Side-chain edits in an antibody Fv against a bacterial Se/S carrier-like protein

The starting design was an antibody Fv, modelled with its loops against the strands and an adjoining loop of a bacterial putative Se/S carrier protein-like domain-containing protein. All structures and outcomes here were predicted by a model and may not reflect real binding.

Target: MKESYSVVIFYSTSAAIKTESLAKKVKLEVKLIPVPRHLSSDCGICLRFNSEDKQKIEEILKENKIEYENIYKI

Starting design: VH: EVQLVQSGAEVKKPGSSVKVSCKASGYSFDMYGISWVRQAPGQGLEWMGEIEHFIGAAYYAQKFQGRVTITADESTSTAYMELSSLRSEDTAVYYCARFSNGGSVLDYWGQGTLVTVSS VL: NFMLTQPHSVSESPGKTVTISCTRSSGSFEKHYVQWYQQRPGSAPTTVIYRGNNRPSGVPDRFSGSIDSSSNSASLTISGLKTEDEADYYCQSSDKELKVDVFGGGTKLTVL

Co-folded model of the target and the binder:
Amino acid sequence: MKESYSVVIFYSTSAAIKTESLAKKVKLEVKLIPVPRHLSSDCGICLRFNSEDKQKIEEILKENKIEYENIYKI
Amino acid sequence: EVQLVQSGAEVKKPGSSVKVSCKASGYSFDMYGISWVRQAPGQGLEWMGEIEHFIGAAYYAQKFQGRVTITADESTSTAYMELSSLRSEDTAVYYCARFSNGGSVLDYWGQGTLVTVSS
Amino acid sequence: NFMLTQPHSVSESPGKTVTISCTRSSGSFEKHYVQWYQQRPGSAPTTVIYRGNNRPSGVPDRFSGSIDSSSNSASLTISGLKTEDEADYYCQSSDKELKVDVFGGGTKLTVL
């Protein structure tokens, strides 16, 4: 089975946790995971989501004024 | 406590395949990757590859590309390494290890699985 | 890919200090980090230094790590050497763009 995931990288762990909570409230399938090794030399966590939900994730981030570093398709 | 428990020793004939399991416990399986490292008798450590199962990605050392497959089953917290087309040079102890990003730190290791390839 | 080069063996007397080197052929340890593992005969390796100079819980403070950017080398230093320190020591580093890990060839430490 082939799934398409994306990740959003944050400047803080609290932003990742907040965004997870907000995304779950609107029933998006999301998961806190480690930042993939090819996307950062430092350790940390990020939020994985289905790539088809990118616009909804971006709306959550904008509406809640959550700063983030980048969004990557995996 | 974090544990990685591997399947038992195997004796294989040249040309066959082996699949070693690595059952993780004591941590959230999706928060760390699994790396596979082997050690031939009297030799050093050799990285074979790894899986970042939380994004569905596996990476392999060029030497093993095409012969090794690393998978994971999240429901059983178990990683697998399968090595095909075995030769006598593949006789080694095979280790799994938990890794974290930020340098690929291998902080917990399985007990090792001896695979002997002989005719 | 890159290589990590270690001396084949080192030896030193109890109570003294030993340094084991690890030279990286390309890329830098500052960007990719270095780990050090101890392996006793018949046992799985254990981590003694990670990300250059950090010690896991339970590792004595006589183990330390350092990086020399000018020579692109890393060092494991063991002071107050004890007979139980006799083991094989491996450095390890990675390259996140190439998505590979590499081990050094290992150094046998003898304590006489």

Numbering is sequential along each chain rather than by an antibody scheme. Binder residues are marked VH or VL, and unmarked residues are the target's.

VH M31 and VH F54 lay against I33 and P34 on a target strand, VH I55 covered P36 and I74, and VH D30 paired with K31. In the target loop, R37 formed salt bridges with VH E50 and VL D101, while VH E52 hydrogen-bonded to its backbone. This design was the first reference, the standing best against which a variant was compared.

The first variant carried VH G56D, at a CDR-H2 glycine with no consistent target contact. It was predicted to outperform the reference and took its place. The aspartate only grazed K2 and Y5, but framework residue VH E74 gained a salt bridge to K31, while VH E52 lost contact with P36 and VL Y33 lost a hydrogen bond to D42. The benefit may therefore have been indirect.

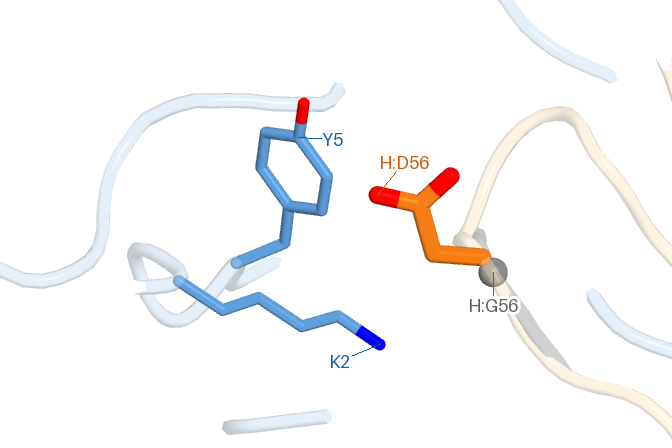
VH G56D near K2 and Y5, with the old residue gray, the new one orange and target residues blue. Here and below, any dashes link polar atoms that lie close in one sampled model; a bond that most other predictions lack is treated as absent in the text.

VH D30E/I55R changed a partner of K31 and the residue covering P36 and I74. The result was a far looser predicted binder than the reference. No reliable pose emerged, so contacts could not explain it, although a charged arginine would plausibly suit that nonpolar patch poorly.

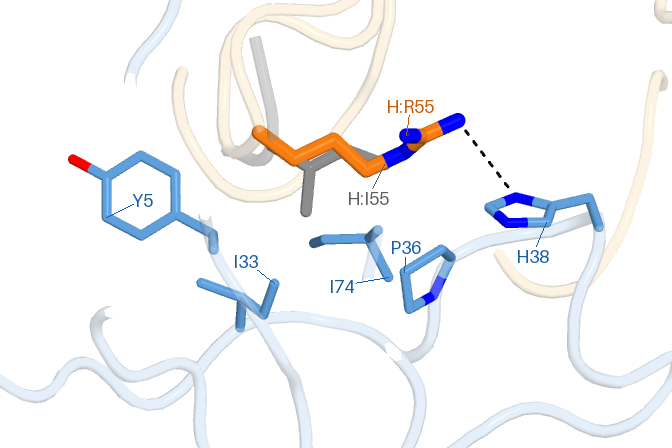
VH I55R with target Y5, I33, P36, H38 and I74.

VH M31L/E50W replaced the methionine on I33 and P34 and a glutamate paired with R37. The edits were expected to make the Fv bind worse. The pose shifted, with the leucine only brushing L32 and P34 and the tryptophan lying against R37 without a salt bridge. R37 gained other partners, but the VH E74 bridge to K31 and the VH N101 bond to the V35 backbone disappeared, suggesting a poorer fit along the strand.

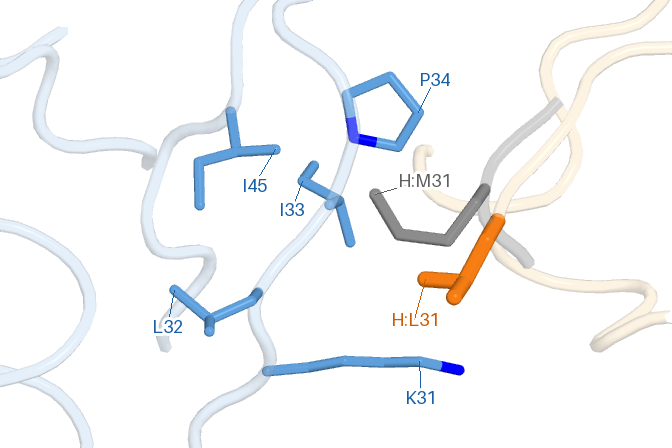
VH M31L beside target K31, L32, I33, P34 and I45.

VH E50Q/S104W altered the same glutamate and a CDR-H3 serine that by then scarcely reached R37. In the model, this variant outperformed the reference, and both edits were kept. The glutamine hydrogen-bonded to R37, the tryptophan and VH F99 settled against that arginine, and VH N101 met P34. Aromatic rings pack well against arginine's flat, charged end, which may have outweighed the lost salt bridge, though neither edit was tested alone.

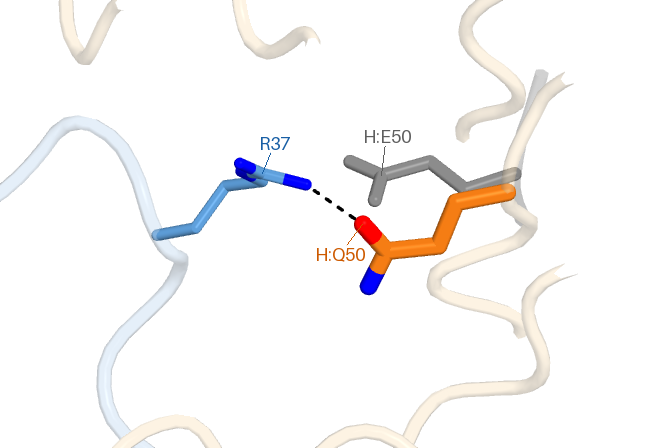
VH E50Q beside target R37.

VH Q50E/VL K99Q reverted the glutamine bonded to R37 and replaced a CDR-L3 lysine lying along R37 and H38. This gave a much looser computed binder than the reference. The salt bridge returned, and VL Q99 hydrogen-bonded to H38 but did not pack against R37. The restored charge pair was apparently not enough, and either edit could have caused the drop.

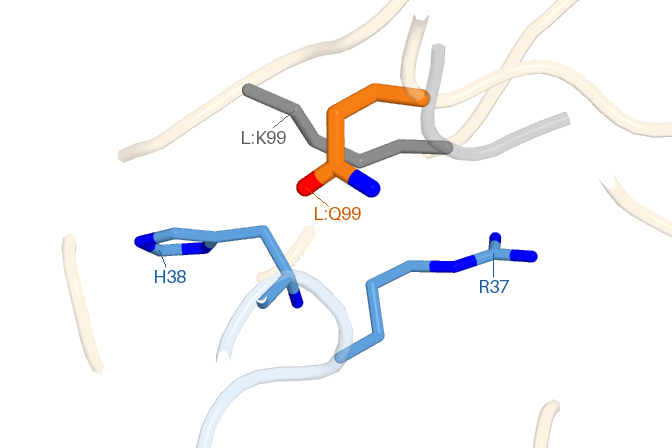
VL K99Q beside target R37 and H38.

VL S94I enlarged a CDR-L3 serine at the very edge of R37. This single edit made predicted binding far worse. The isoleucine did pack against R37, but its branched, nonpolar bulk may have crowded a site better served by a small hydroxyl group.

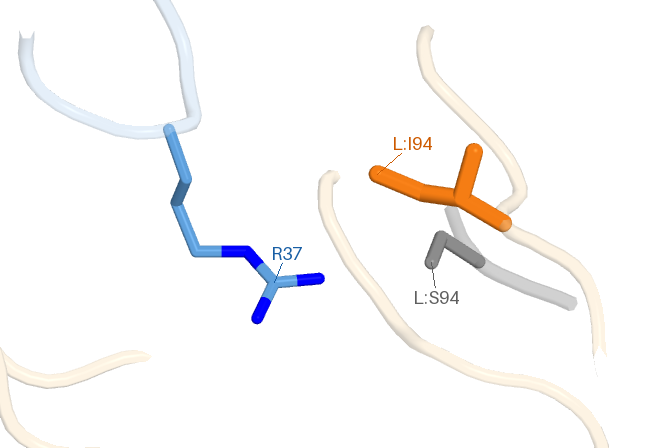
VL S94I beside target R37.

VH Q50T/VL K96E shortened the glutamine bonded to R37 and reversed the charge of a lysine skimming R37 through S40. The variant was predicted to underperform the reference. The new glutamate met R37, but the threonine hardly reached it, and VH W104 lost its contact there. Threonine was probably too short to stand in for glutamine, though the charge reversal may also have mattered.

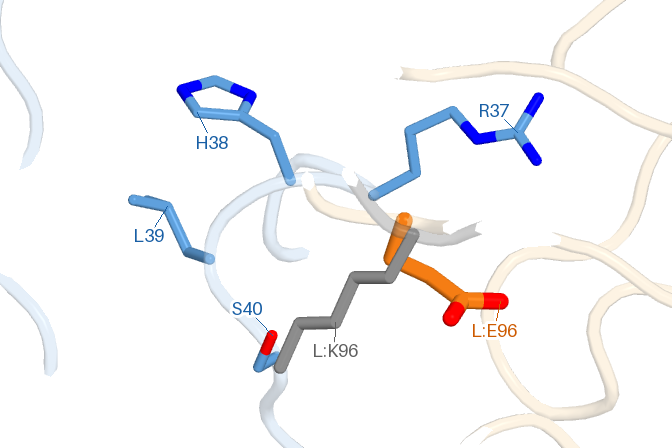
VL K96E near target R37, H38, L39 and S40.

VH D30N/Y59F neutralized an aspartate paired with K31 and removed the hydroxyl from a tyrosine resting on R37. The resulting Fv was modelled as a far looser binder than the reference. Both new side chains kept their packing, but the asparagine made no salt bridge. That loss was the most visible explanation, although a role for the hydroxyl could not be excluded.

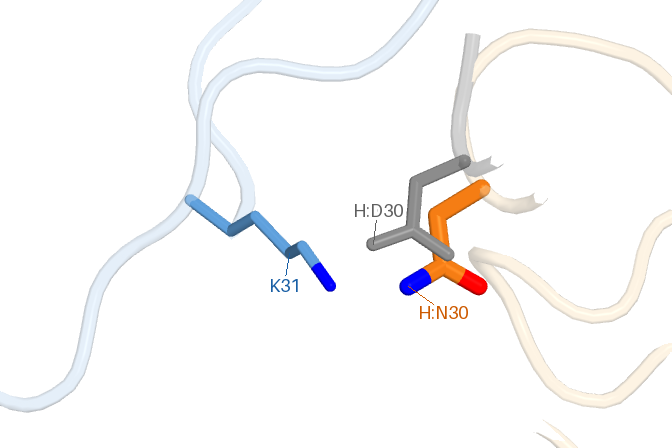
VH D30N beside target K31.

VH E52Y replaced the CDR-H2 glutamate that lay against R37 and hydrogen-bonded to its backbone. The edit was expected to make binding much worse. The model could not place this variant with confidence, but the earlier pose suggested that a bulky ring would struggle to reproduce the glutamate's backbone bond.

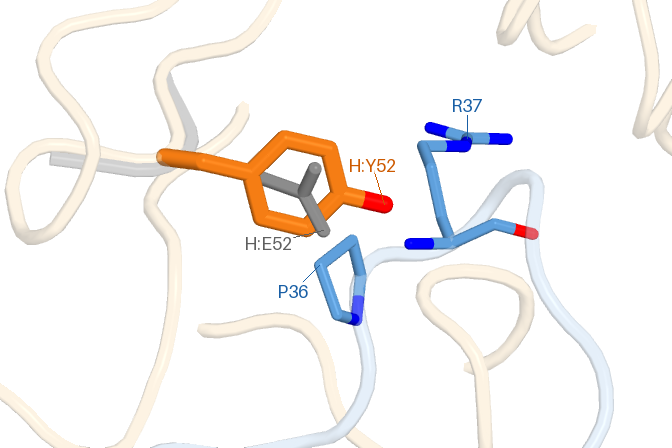
VH E52Y laid onto the earlier design's pose, with target P36 and R37.

VH E52W/VL K99D changed that same partner of the R37 backbone, along with the lysine on R37 and H38. Its predicted performance fell far below the reference. Again there was no dependable pose to inspect. The result was consistent with a poor fit for aromatics at VH 52, though the aspartate may have contributed.

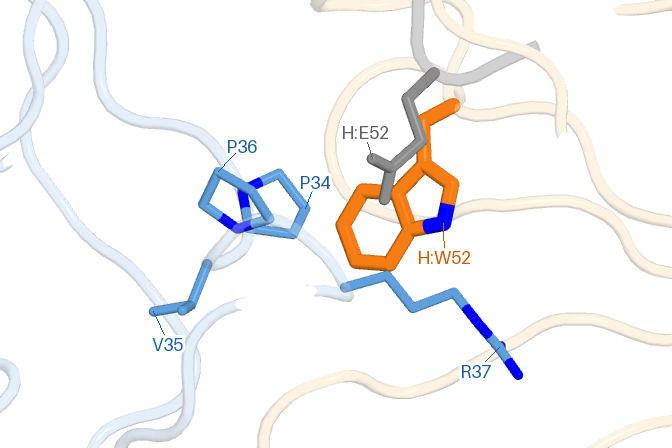
VH E52W with target P34, V35, P36 and R37.

VH F99L/VL K99L put leucines in place of the CDR-H3 phenylalanine on R37 and the lysine on R37 and H38. The computed result was a far looser binder than the reference. VL L99 retained both contacts, and its backbone and that of VH G103 bonded to R37. However, VH L99 made no lasting contact, and VH N101 let go of P34 and V35. The new bonds seemingly could not make up for a disturbed CDR-H3.

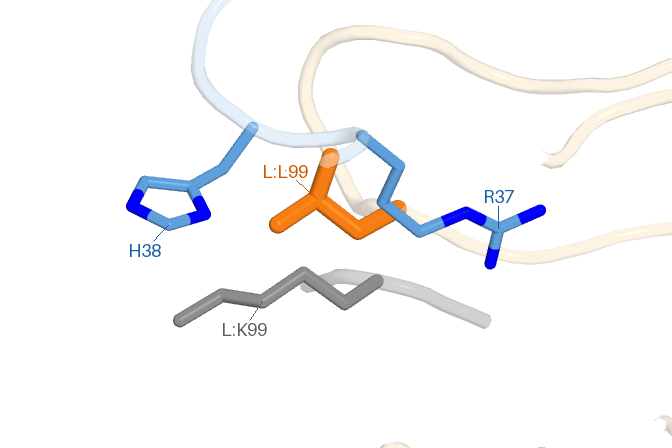
VL K99L beside target R37 and H38.

VH I34M/W104Y changed a CDR-H1 residue with no regular target contact and the tryptophan against R37. Together the edits made predicted binding better, and this variant became the reference. The tyrosine preserved the packing and added a hydrogen bond to the R37 backbone, a plausible source of the gain. The methionine stayed off the interface, but an indirect contribution remained possible.

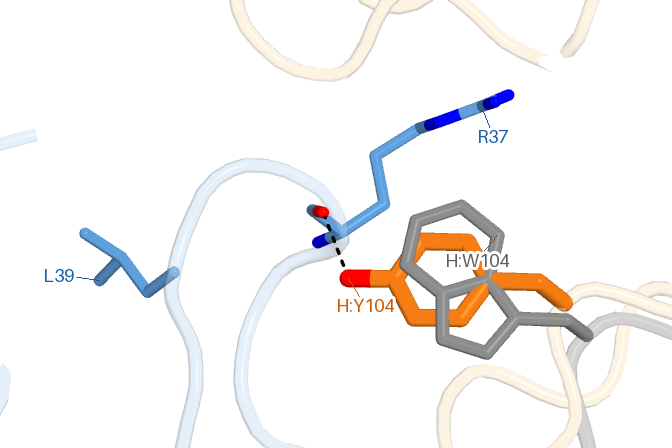
VH W104Y near target R37 and L39.

VH Y32N/F54T removed a ring that grazed P34 and another that covered I33 and P34. The variant was predicted to underperform the reference by a wide margin. The asparagine still grazed P34, while the threonine kept I33 and a backbone bond to R48 but lost P34. VH M31 also left I33, and VL S94 lost a hydrogen bond it had formed with R37. Thinner nonpolar cover over the strand was a likely cause.

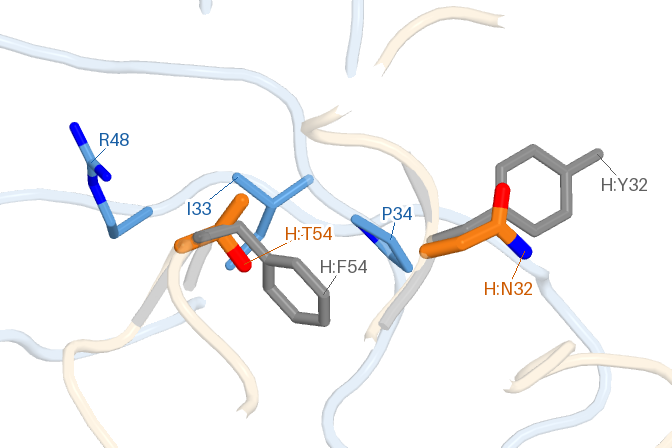
VH Y32N/F54T with target I33, P34 and R48.

VH F54L/Y104W exchanged the phenylalanine on I33 and P34 and reverted the tyrosine bonded to the R37 backbone. This produced a much looser predicted binder than the reference. The pose was too uncertain to explain why. Tryptophan had been accommodated earlier, which cast suspicion on the leucine without isolating it.

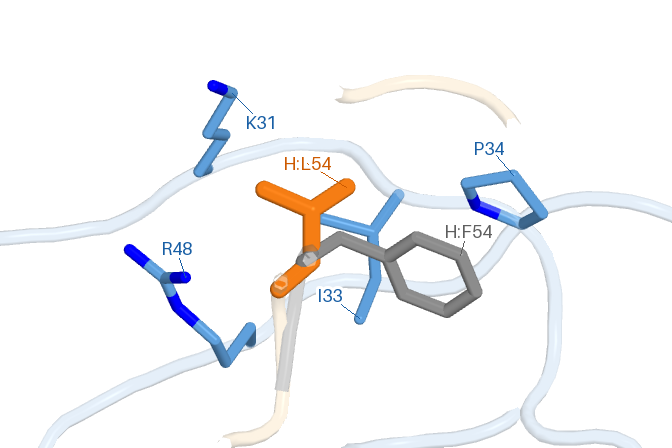
VH F54L with target K31, I33, P34 and R48.

VH Q50E/V105A changed the glutamine bonded to R37 and a CDR-H3 valine with no stable target contact. The pair made modelled binding far worse. R37 regained the salt bridge and a bond from the VH G103 backbone, but lost VH Y59, while VH N101 released P34 and V35. Both returns to glutamate had thus fared poorly, hinting that glutamine suited this setting better, though each came with another edit.

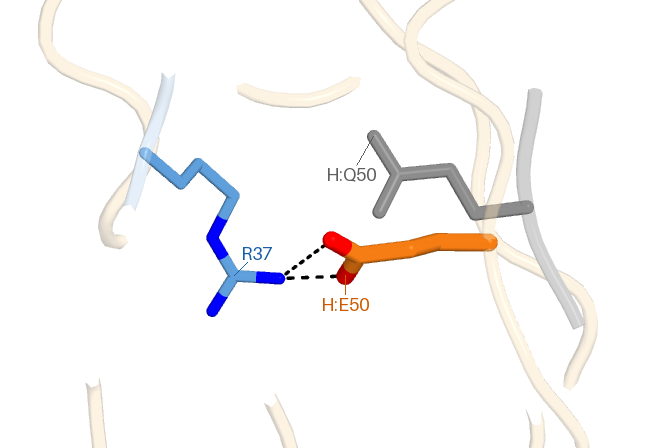
VH Q50E beside target R37.

VH D56K/N101F replaced the aspartate brushing Y5 and the asparagine that touched P34 and bonded to the V35 backbone. In the prediction, it greatly underperformed the reference. The lysine paired with E3 and lay against Y5, and the phenylalanine met P34 and R37. A phenyl ring cannot supply asparagine's hydrogen bond, and that loss may have outweighed the added contacts.

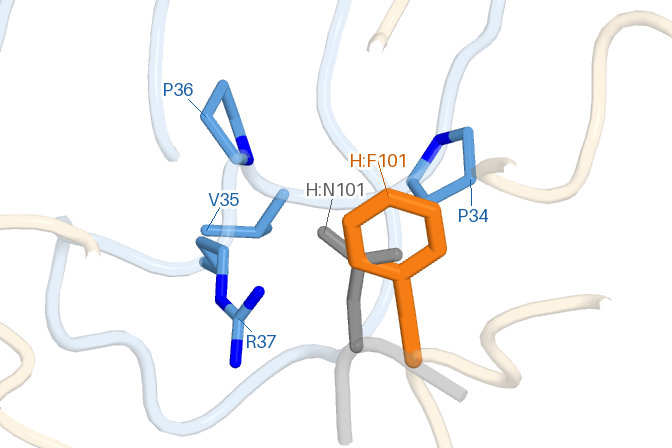
VH N101F with target P34, V35, P36 and R37.

The best design overall carried VH I34M/E50Q/G56D/S104Y relative to the start, with VL unchanged. It was predicted to bind far better than the starting design, through a confidently modelled interface.

Final design: VH: EVQLVQSGAEVKKPGSSVKVSCKASGYSFDMYGMSWVRQAPGQGLEWMGQIEHFIDAAYYAQKFQGRVTITADESTSTAYMELSSLRSEDTAVYYCARFSNGGYVLDYWGQGTLVTVSS VL: NFMLTQPHSVSESPGKTVTISCTRSSGSFEKHYVQWYQQRPGSAPTTVIYRGNNRPSGVPDRFSGSIDSSSNSASLTISGLKTEDEADYYCQSSDKELKVDVFGGGTKLTVL

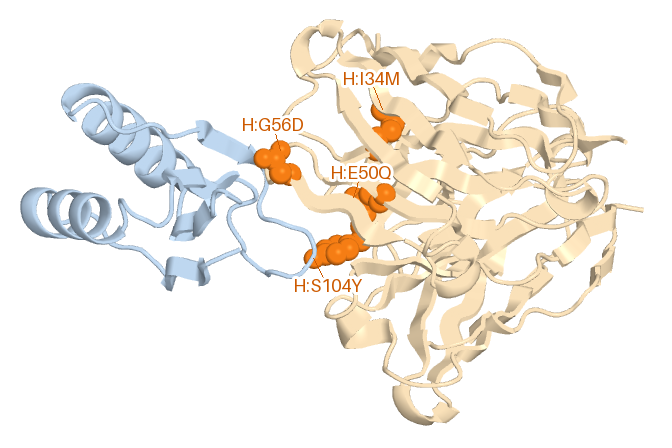
The whole final complex, with the target pale blue, the binder pale orange and side chains that differ from the start as orange spheres.

Above all, the predictions favored a mixed aromatic and polar enclosure for target R37. VH Y59, VH F99 and VH Y104 supplied rings, with the long VL K99 alongside. VH Q50 and the small VL S94 supplied hydrogen bonds, and VL D101 a salt bridge. The predictions also favored polar side chains able to bond to the target backbone, namely VH E52 and VH Y104 at R37 and VH N101 at V35. Nearby, they favored nonpolar cover from VH M31 and VH F54 over I33 and P34 and from VH I55 over P36 and I74, with the acidic VH D30 and VH E74 facing K31.

The clearest things to avoid, each shown by a single edit, were an aromatic ring at VH 52 and branched bulk at VL 94. Paired edits also argued against shrinking VH F54 or VH F99, neutralizing VH D30, putting a charge at VH 55, or giving up the VH N101 bond to the backbone in exchange for more packing or another salt bridge.